# Designing a nanobody against ribosomal silencing factor RsfS

Target, bacterial RsfS: MMELDRIVELIIEKKGFDIVIIELKGITSIADYFILASGWTTEHLIAIAENIEKEFEPFREDGRGSKWLSLDYVDIIVHLFTKEAREFYDLEGFWIKAPQKKILLEV

Starting nanobody, numbered sequentially along the chain: QVQLQESGGGLVQPGGSLRLSCAASGSVSLINAMGWYRQPPGKQREWVATINYRGKTKYADSVKGRFAISRDNAKNTVYLQMNDLKPEDTAVYYCNALIISYQSWGQGTQVTVSS

Folding the sequences together gives this model.
């Protein structure tokens, strides 16, 4: 999907890291994909989210200013976490049976 | 959709204890985490405690060592055991469930800590 690739690029532009795509089509009706990414601080999460929002207006945003910020694009939900929140909520583990792709970055 | 019902609030003396309950119904299999927030009089709602789907817990610094969050999966119910209560703990306590990116809230239960 062109939107998935572009959203990942926008996350990378703002130094988001540990990017994982979870494919949920056929598993749940909530969304077709989750995009997970990490940032260092809650302010960093906001910077990533605002970069995405410049090009894609979400249906819904939750958790601005918190350690878990989400952007809901109906078929795609973007989940931005601080490192500690990423580990605590563990969406990768929650959806372990869904196909997951780690985006590999050259630093 | 998830519906949340809090209970167990009330009036208690300083140093006393109270146990709050939050029963979840509806699409409960999608709940990633549940927790408690509180809104003191004239202040913003603040986070208190969270329990994730694996049973790991986190607490606000102001309640560590005094409050304990726990879960009964068979009843889809989360509890907040509040010990050594202080007047500063006076607030409306809200149960919260995190369903993917969506938060569901209960209507709140009043806790008053006063002589």
């Amino acid at each position: 999907m062109m939107e998935l690739d572009r959203i990942v690029e926008l996350i990378i532009e703002k130094k988001g890291f540990d990017i994982v795509i979870i494919e949920l089509k056929g598993i749940t009706s909530i969304a077709d994909y989750f995009i997970l990414a990490s940032g260092w601080t809650t302010e960093h999460l906001i910077a990533i989210a605002e970069n995405i929002e410049k090009e894609f207006e979400p249906f819904r945003e939750d958790g601005r200013g918190s350690k878990w910020l989400s952007l809901d694009y109906v078929d795609i939900i973007v989940h931005l976490f601080t490192k500690e929140a990423r580990e605590f909520y563990d969406l990768e583990g929650f959806w372990i049976k869904a196909p997951q792709k780690k985006i590999l970055l050259e630093v | 959709q998830v519906q949340l019902q809090e209970s167990g609030g009330g009036l208690v003396q300083p140093g006393g204890s109270l146990r709050l309950s939050c029963a979840a119904s509806g699409s409960v299999s999608l709940i990633n985490a549940m927790g408690w927030y509180r809104q003191p009089p004239g202040k913003q709602r603040e986070w208190v405690a969270t329990i994730n789907y694996r049973g790991k817990t986190k607490y606000a610094d102001s309640v560590k060592g005094r409050f304990a969050i726990s879960r009964d999966n068979a009843k889809n119910t989360v509890y907040l055991q509040m010990n050594d209560l202080k007047p500063e703990d006076t607030a409306v306590y809200y149960c919260n469930a995190l369903i993917i990116s969506y938060q569901s809230w209960g209507q709140g239960t009043q806790v008053t800590v006063s002589s």

All structures here, and all verdicts on whether a substitution helps or harms binding, are computed rather than measured.

## Variant 1

Q: What do Y53S, L98N and I100N do to the starting nanobody?

A: Predicted affinity decreases sharply, so the start remains the working design. Binder Y53, in CDR2, hydrogen-bonds to target D90 and the F94 backbone and rests against both residues. In CDR3, L98 meets target W68 and Y89, and I100 meets target I30 and F34. Small polar replacements probably sacrifice this packing, though the variant cannot be placed reliably.

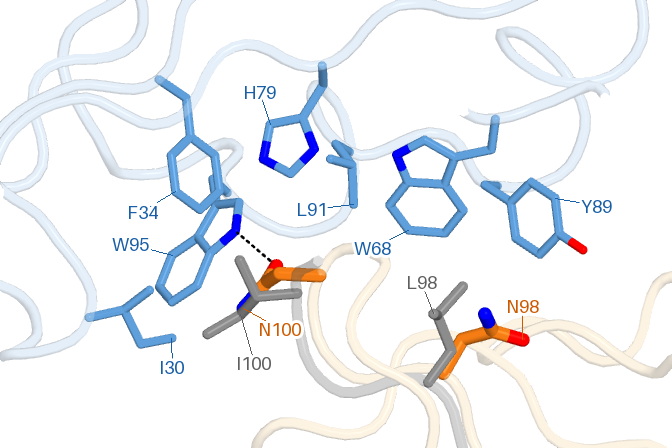
Binder I100N and L98N near target I30, F34, W68 and Y89, with old side chains gray, new ones orange and target residues blue. Throughout, dashed lines are the polar contacts of just the one model drawn; the description keeps to bonds found in a majority of the models.

## Variant 2

Q: How do V28T, L30G and I99A fare?

A: They are predicted to diminish binding and are dropped. Binder positions 28 and 99 make no lasting contact before or after. L30, in CDR1, lies against target I30 and W95, whereas glycine only grazes target F94, so lost hydrophobic contact is the likeliest cause.

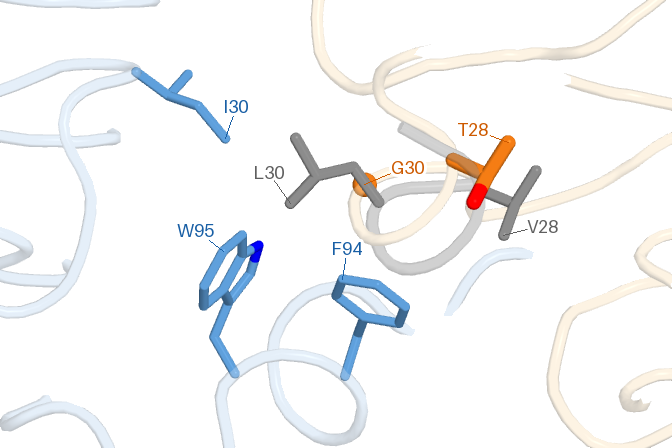
Binder L30G and V28T with target I30, F94 and W95.

## Variant 3

Q: What follows from Y53R with Y102W?

A: A much weaker binder is expected, and neither substitution stays. One removes the tyrosine at target D90 and F94; the other enlarges the ring beside target R60. Without a trustworthy model of the complex, the cause is uncertain.

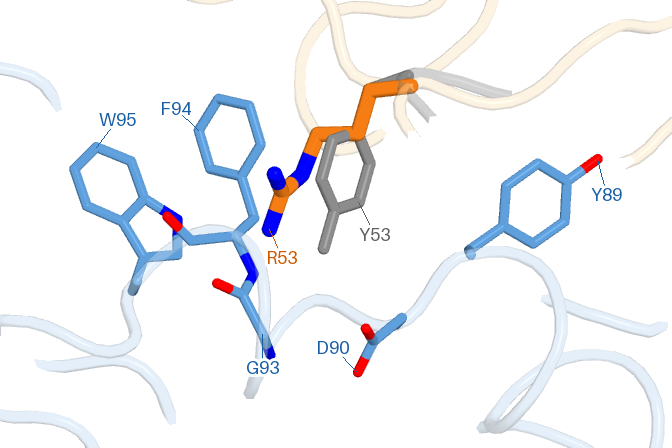
Binder Y53R near target D90, G93 and F94.

## Variant 4

Q: What happens with I100N and S101Q?

A: Predicted affinity increases, and this becomes the working design. Binder N100 keeps contact with target F34 but leaves target I30. Where S101 only brushed the target, Q101 lies against target W68 and hydrogen-bonds to its backbone, plausibly supplying the gain. Variant 1 also contained I100N, which suggests its trouble lay mainly elsewhere.

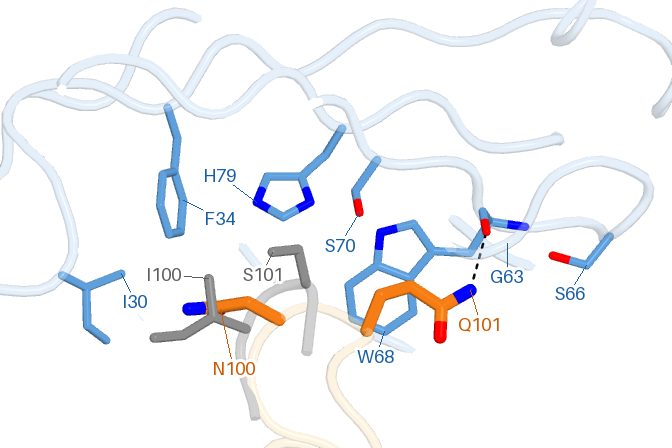
Binder I100N and S101Q near target F34, W68 and S70.

## Variant 5

Q: How does binding respond to I51K and K56R?

A: It is predicted to diminish, so the working design stands. Binder position 51 loses its faint touch on target F88, while R56 leans on that ring as K56 did. Binder Q101 even gains contact with target S70. These small shifts do not explain the decline.

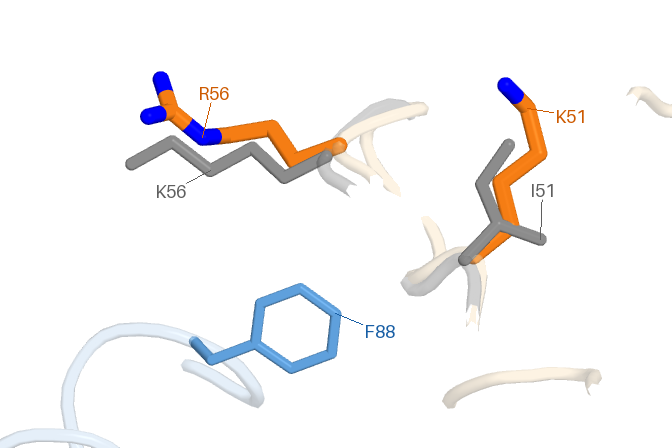
Binder K56R and I51K with target F88.

## Variant 6

Q: What is the effect of L30R, I51S and Y102F?

A: The variant is expected to be a weaker binder and is set aside. Binder R30 trades leucine's contact with target I30 and W95 for packing and a backbone hydrogen bond at target F94. Position 51 stays peripheral, F102 reaches target D62 as well as R60, and binder K58 gains a salt bridge to target E84. As in variant 2, losing the leucine may be the main cost.

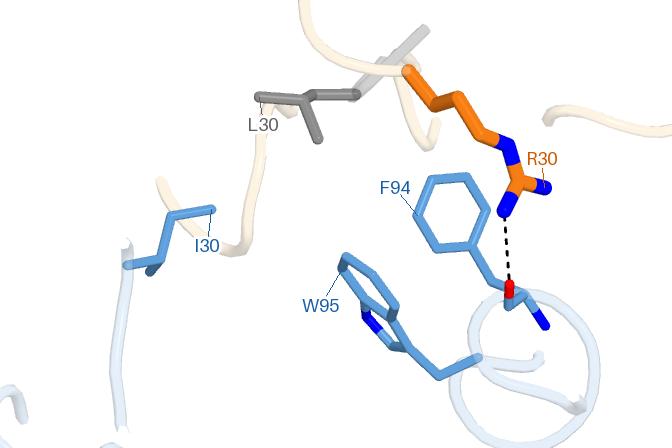
Binder L30R near target I30, F94 and W95.

## Variant 7

Q: Where do N32L, I51N and Y102N lead?

A: Predicted affinity decreases, and none is kept. Binder L32 nestles among target W68, Y89, L91 and F94, a patch N32 only skimmed. N51 makes no stable contact, and N102 hydrogen-bonds to target R60 instead of packing there. Binder N100 also exchanges packing at target F34 for a hydrogen bond to H79. The lost CDR3 packing may outweigh the additions.

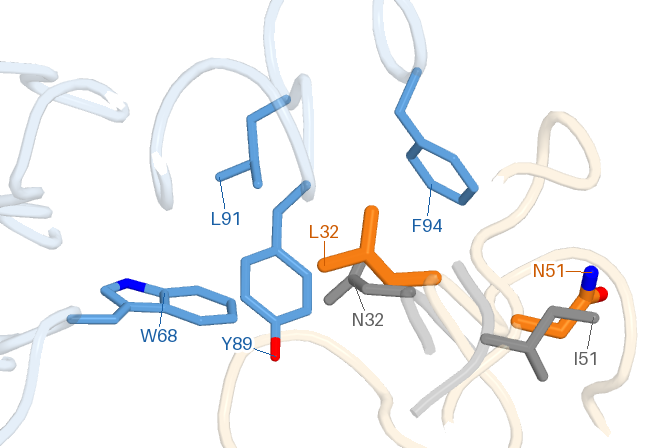
Binder N32L and I51N with target W68, Y89, L91 and F94.

## Variant 8

Q: What comes of N32M and Y53M?

A: The pair is predicted to diminish binding greatly and is discarded. No dependable bound arrangement emerges. Binder N32 had little contact to lose, so suspicion falls on position 53, where methionine lacks the ring and hydroxyl that suit target F94 and D90.

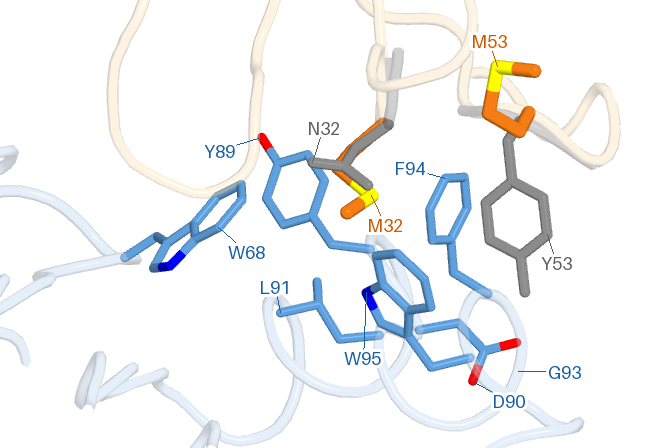
Binder Y53M and N32M near target W68, D90 and F94.

## Variant 9

Q: How do N32I, Y53R and Q101G compare with the working design?

A: Predicted affinity decreases steeply, so they are not adopted. Binder R53 forms a salt bridge with target D90 and still touches F94, but loses the hydrogen bond to the F94 backbone. I32 fills the hydrophobic patch around target L91. G101 leaves target W68 and bonds through its backbone to target S70, while binder N100 gains target W95. With so much gained, the contacts explain little; perhaps charge pairing cannot replace tyrosine's fit.

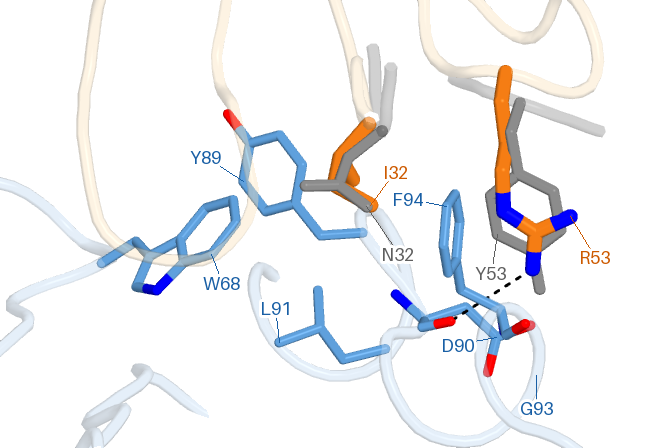
Binder Y53R and N32I near target D90, L91 and F94.

## Variant 10

Q: What do I31V, N52Q and Y53T bring?

A: They give a far weaker predicted binder, leaving the working design unchanged. Binder I31 scarcely meets the target, but N52 lies against target F88 and hydrogen-bonds to its backbone. Lengthening it while shrinking Y53 could disrupt neighboring CDR2 anchors, although the variant's placement is uncertain.

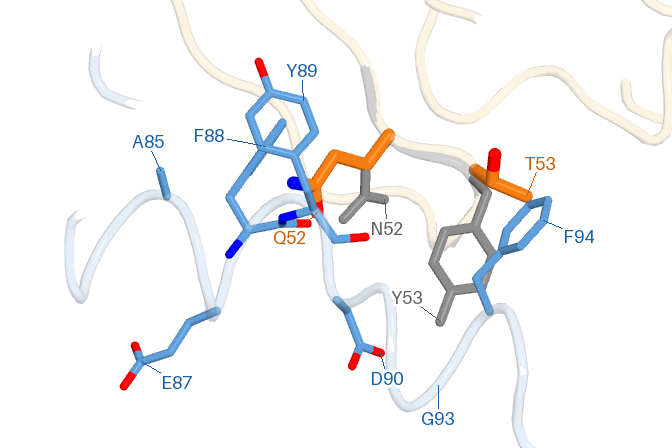
Binder Y53T and N52Q, laid onto the earlier design's pose, near target F88, D90 and F94.

## Variant 11

Q: What about N32A, Y53T and Q101L?

A: Binding is predicted to diminish markedly, and all are dropped. The new contacts cannot be modelled with confidence. Threonine probably lacks the reach of binder Y53, and leucine's side chain cannot hydrogen-bond to the target W68 backbone as Q101 does.

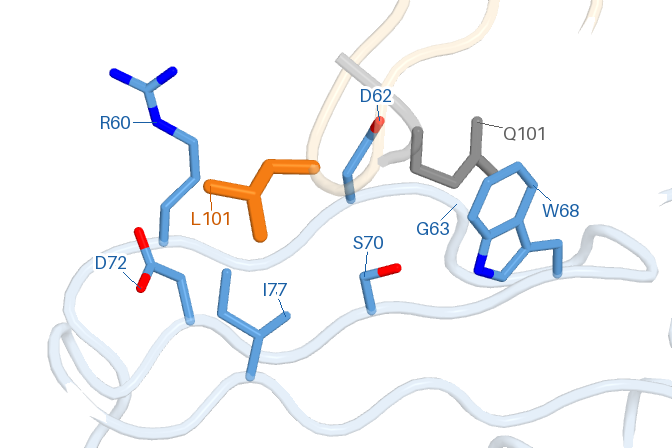
Binder Q101L near target D62, W68 and S70.

## Variant 12

Q: How does the nanobody take A33P, R54E and Y102F?

A: Predicted affinity decreases greatly, so the variant is left behind. Binder A33 sits against target Y89, and R54 forms a salt bridge with target D90. Glutamate could repel that aspartate, and proline could distort CDR1, but there is no reliable complex to confirm either idea.

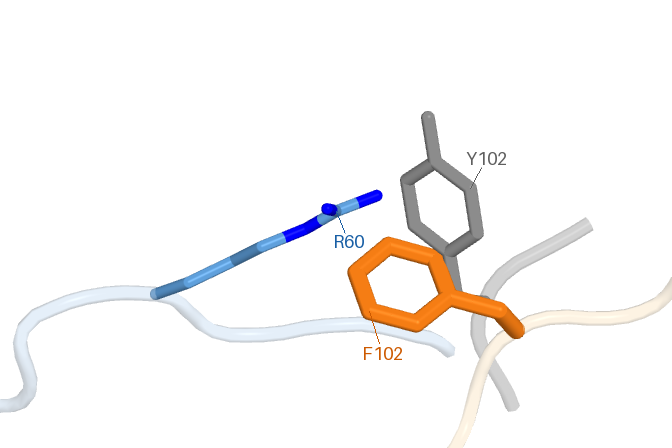
Binder Y102F beside target R60.

## Variant 13

Q: What results from N32K, T50V and Y53W?

A: Much weaker binding is expected, and the working design holds. Binder T50 ordinarily touches target F88. Lysine at 32 would bring charge near a hydrophobic patch, and tryptophan cannot reproduce tyrosine's hydroxyl at target D90. Both explanations are tentative, since the binding geometry is unresolved.

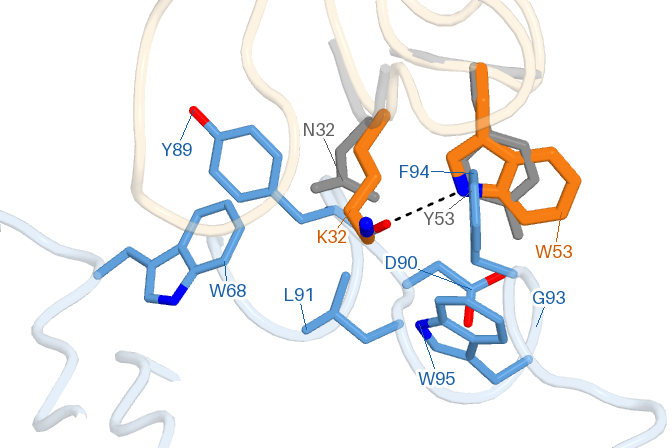
Binder Y53W and N32K near target D90, L91 and F94.

## Variant 14

Q: What changes with L98M, N100M and Y102R?

A: Together they are predicted to boost binding, and they enter the working design. Binder M98 shifts from target Y89 to W68. M100 keeps target F34 and extends to L91, F94 and W95. R102 forms a salt bridge with target D72, despite lying against the like-charged R60. Binder N32 and Q101 also gain packing at target F94 and S70, respectively. Broader hydrophobic contact and the new charge pair may both contribute.

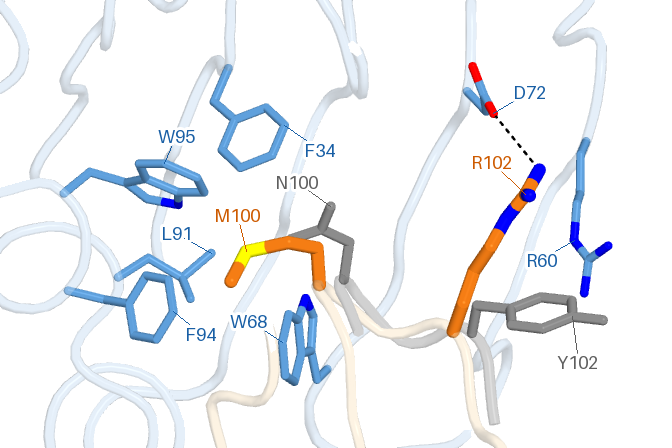
Binder N100M and Y102R near target F34, R60, D72 and W95.

## Variant 15

Q: How do Y53T and M98L turn out?

A: Predicted affinity decreases drastically, and neither is retained. The variant has no credible docked position. Leucine at binder position 98 served in earlier working designs, so the likelier cause is removing Y53 from target D90, G93 and F94.

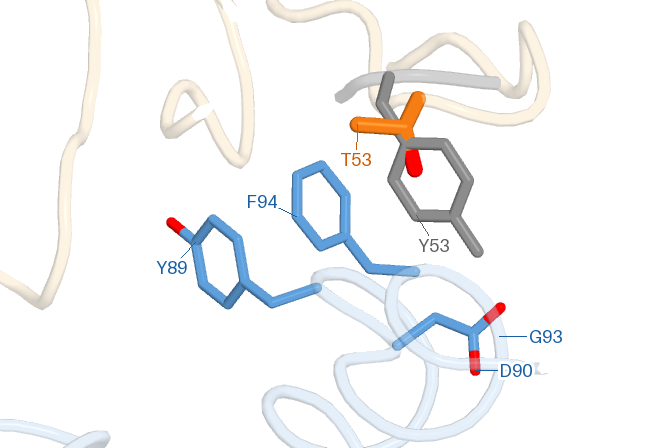
Binder Y53T near target D90, G93 and F94.

## Variant 16

Q: What is the outcome of M100N, Q101G and Q103D?

A: A stronger binder is expected, and the substitutions are kept. Binder N100 gives up methionine's wider reach but touches target F34 and H79, and its backbone hydrogen-bonds to target S70. G101 only skims the surface, and position 103 still makes no lasting contact. Binder R102 gains target D62, while N32 loses target F94. Glycine may let the loop settle more favorably, though the contacts alone do not clearly explain the gain.

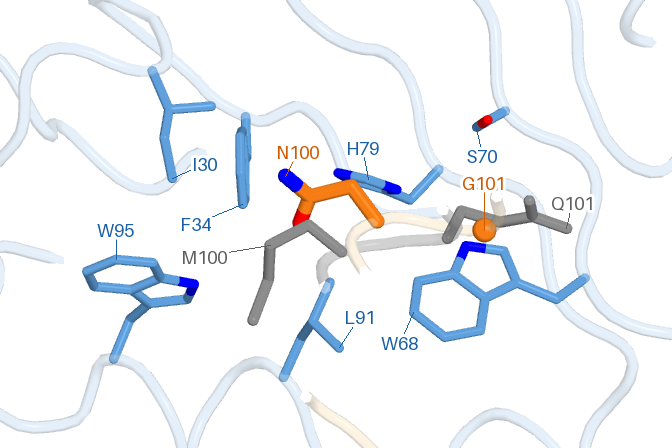
Binder M100N and Q101G near target F34, S70 and H79.

## The final design

Variant 16 is the best overall, with predicted binding far stronger than at the start. Its net substitutions, all in CDR3, are L98M, I100N, S101G, Y102R and Q103D.

Final sequence: QVQLQESGGGLVQPGGSLRLSCAASGSVSLINAMGWYRQPPGKQREWVATINYRGKTKYADSVKGRFAISRDNAKNTVYLQMNDLKPEDTAVYYCNAMINGRDSWGQGTQVTVSS

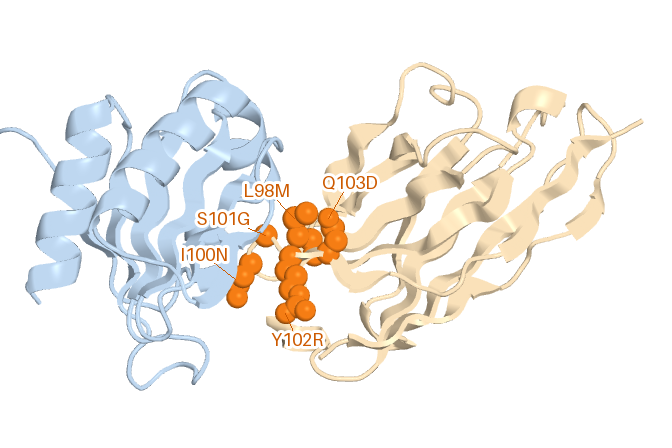
The whole final complex, with the target pale blue, the binder pale orange and side chains that differ from the start as orange spheres.

## What RsfS wants from a binder

Substitutions always came in groups, so preferences at single positions are inferences.

The predictions favor preserving the CDR1 and CDR2 contacts, especially binder Y53, which combines ring packing with hydrogen bonds at target D90 and F94. Binder T50, N52, K56 and K58 gather around target F88, with N52 bonding to its backbone. Hydrophobic L30 covers target I30 and W95, and small A33 fits against target Y89.

CDR3 has more freedom. The favored combination places methionine at 98 against target W68 and Y89, asparagine at 100 against target F34 and H79, glycine at 101, and arginine at 102 beside target R60 and D62. Isoleucine and methionine at 100 also reach target F34, a contact every working design retains.

The predictions argue against replacing binder Y53, since every variant that does so suffers a large loss. They also caution against removing L30, changing I51, or combining proline at 33 with an acid at 54. Extra contacts alone are a poor guide: larger hydrophobic residues at 32 can touch more of the target, yet appear only in variants with lower predicted affinity.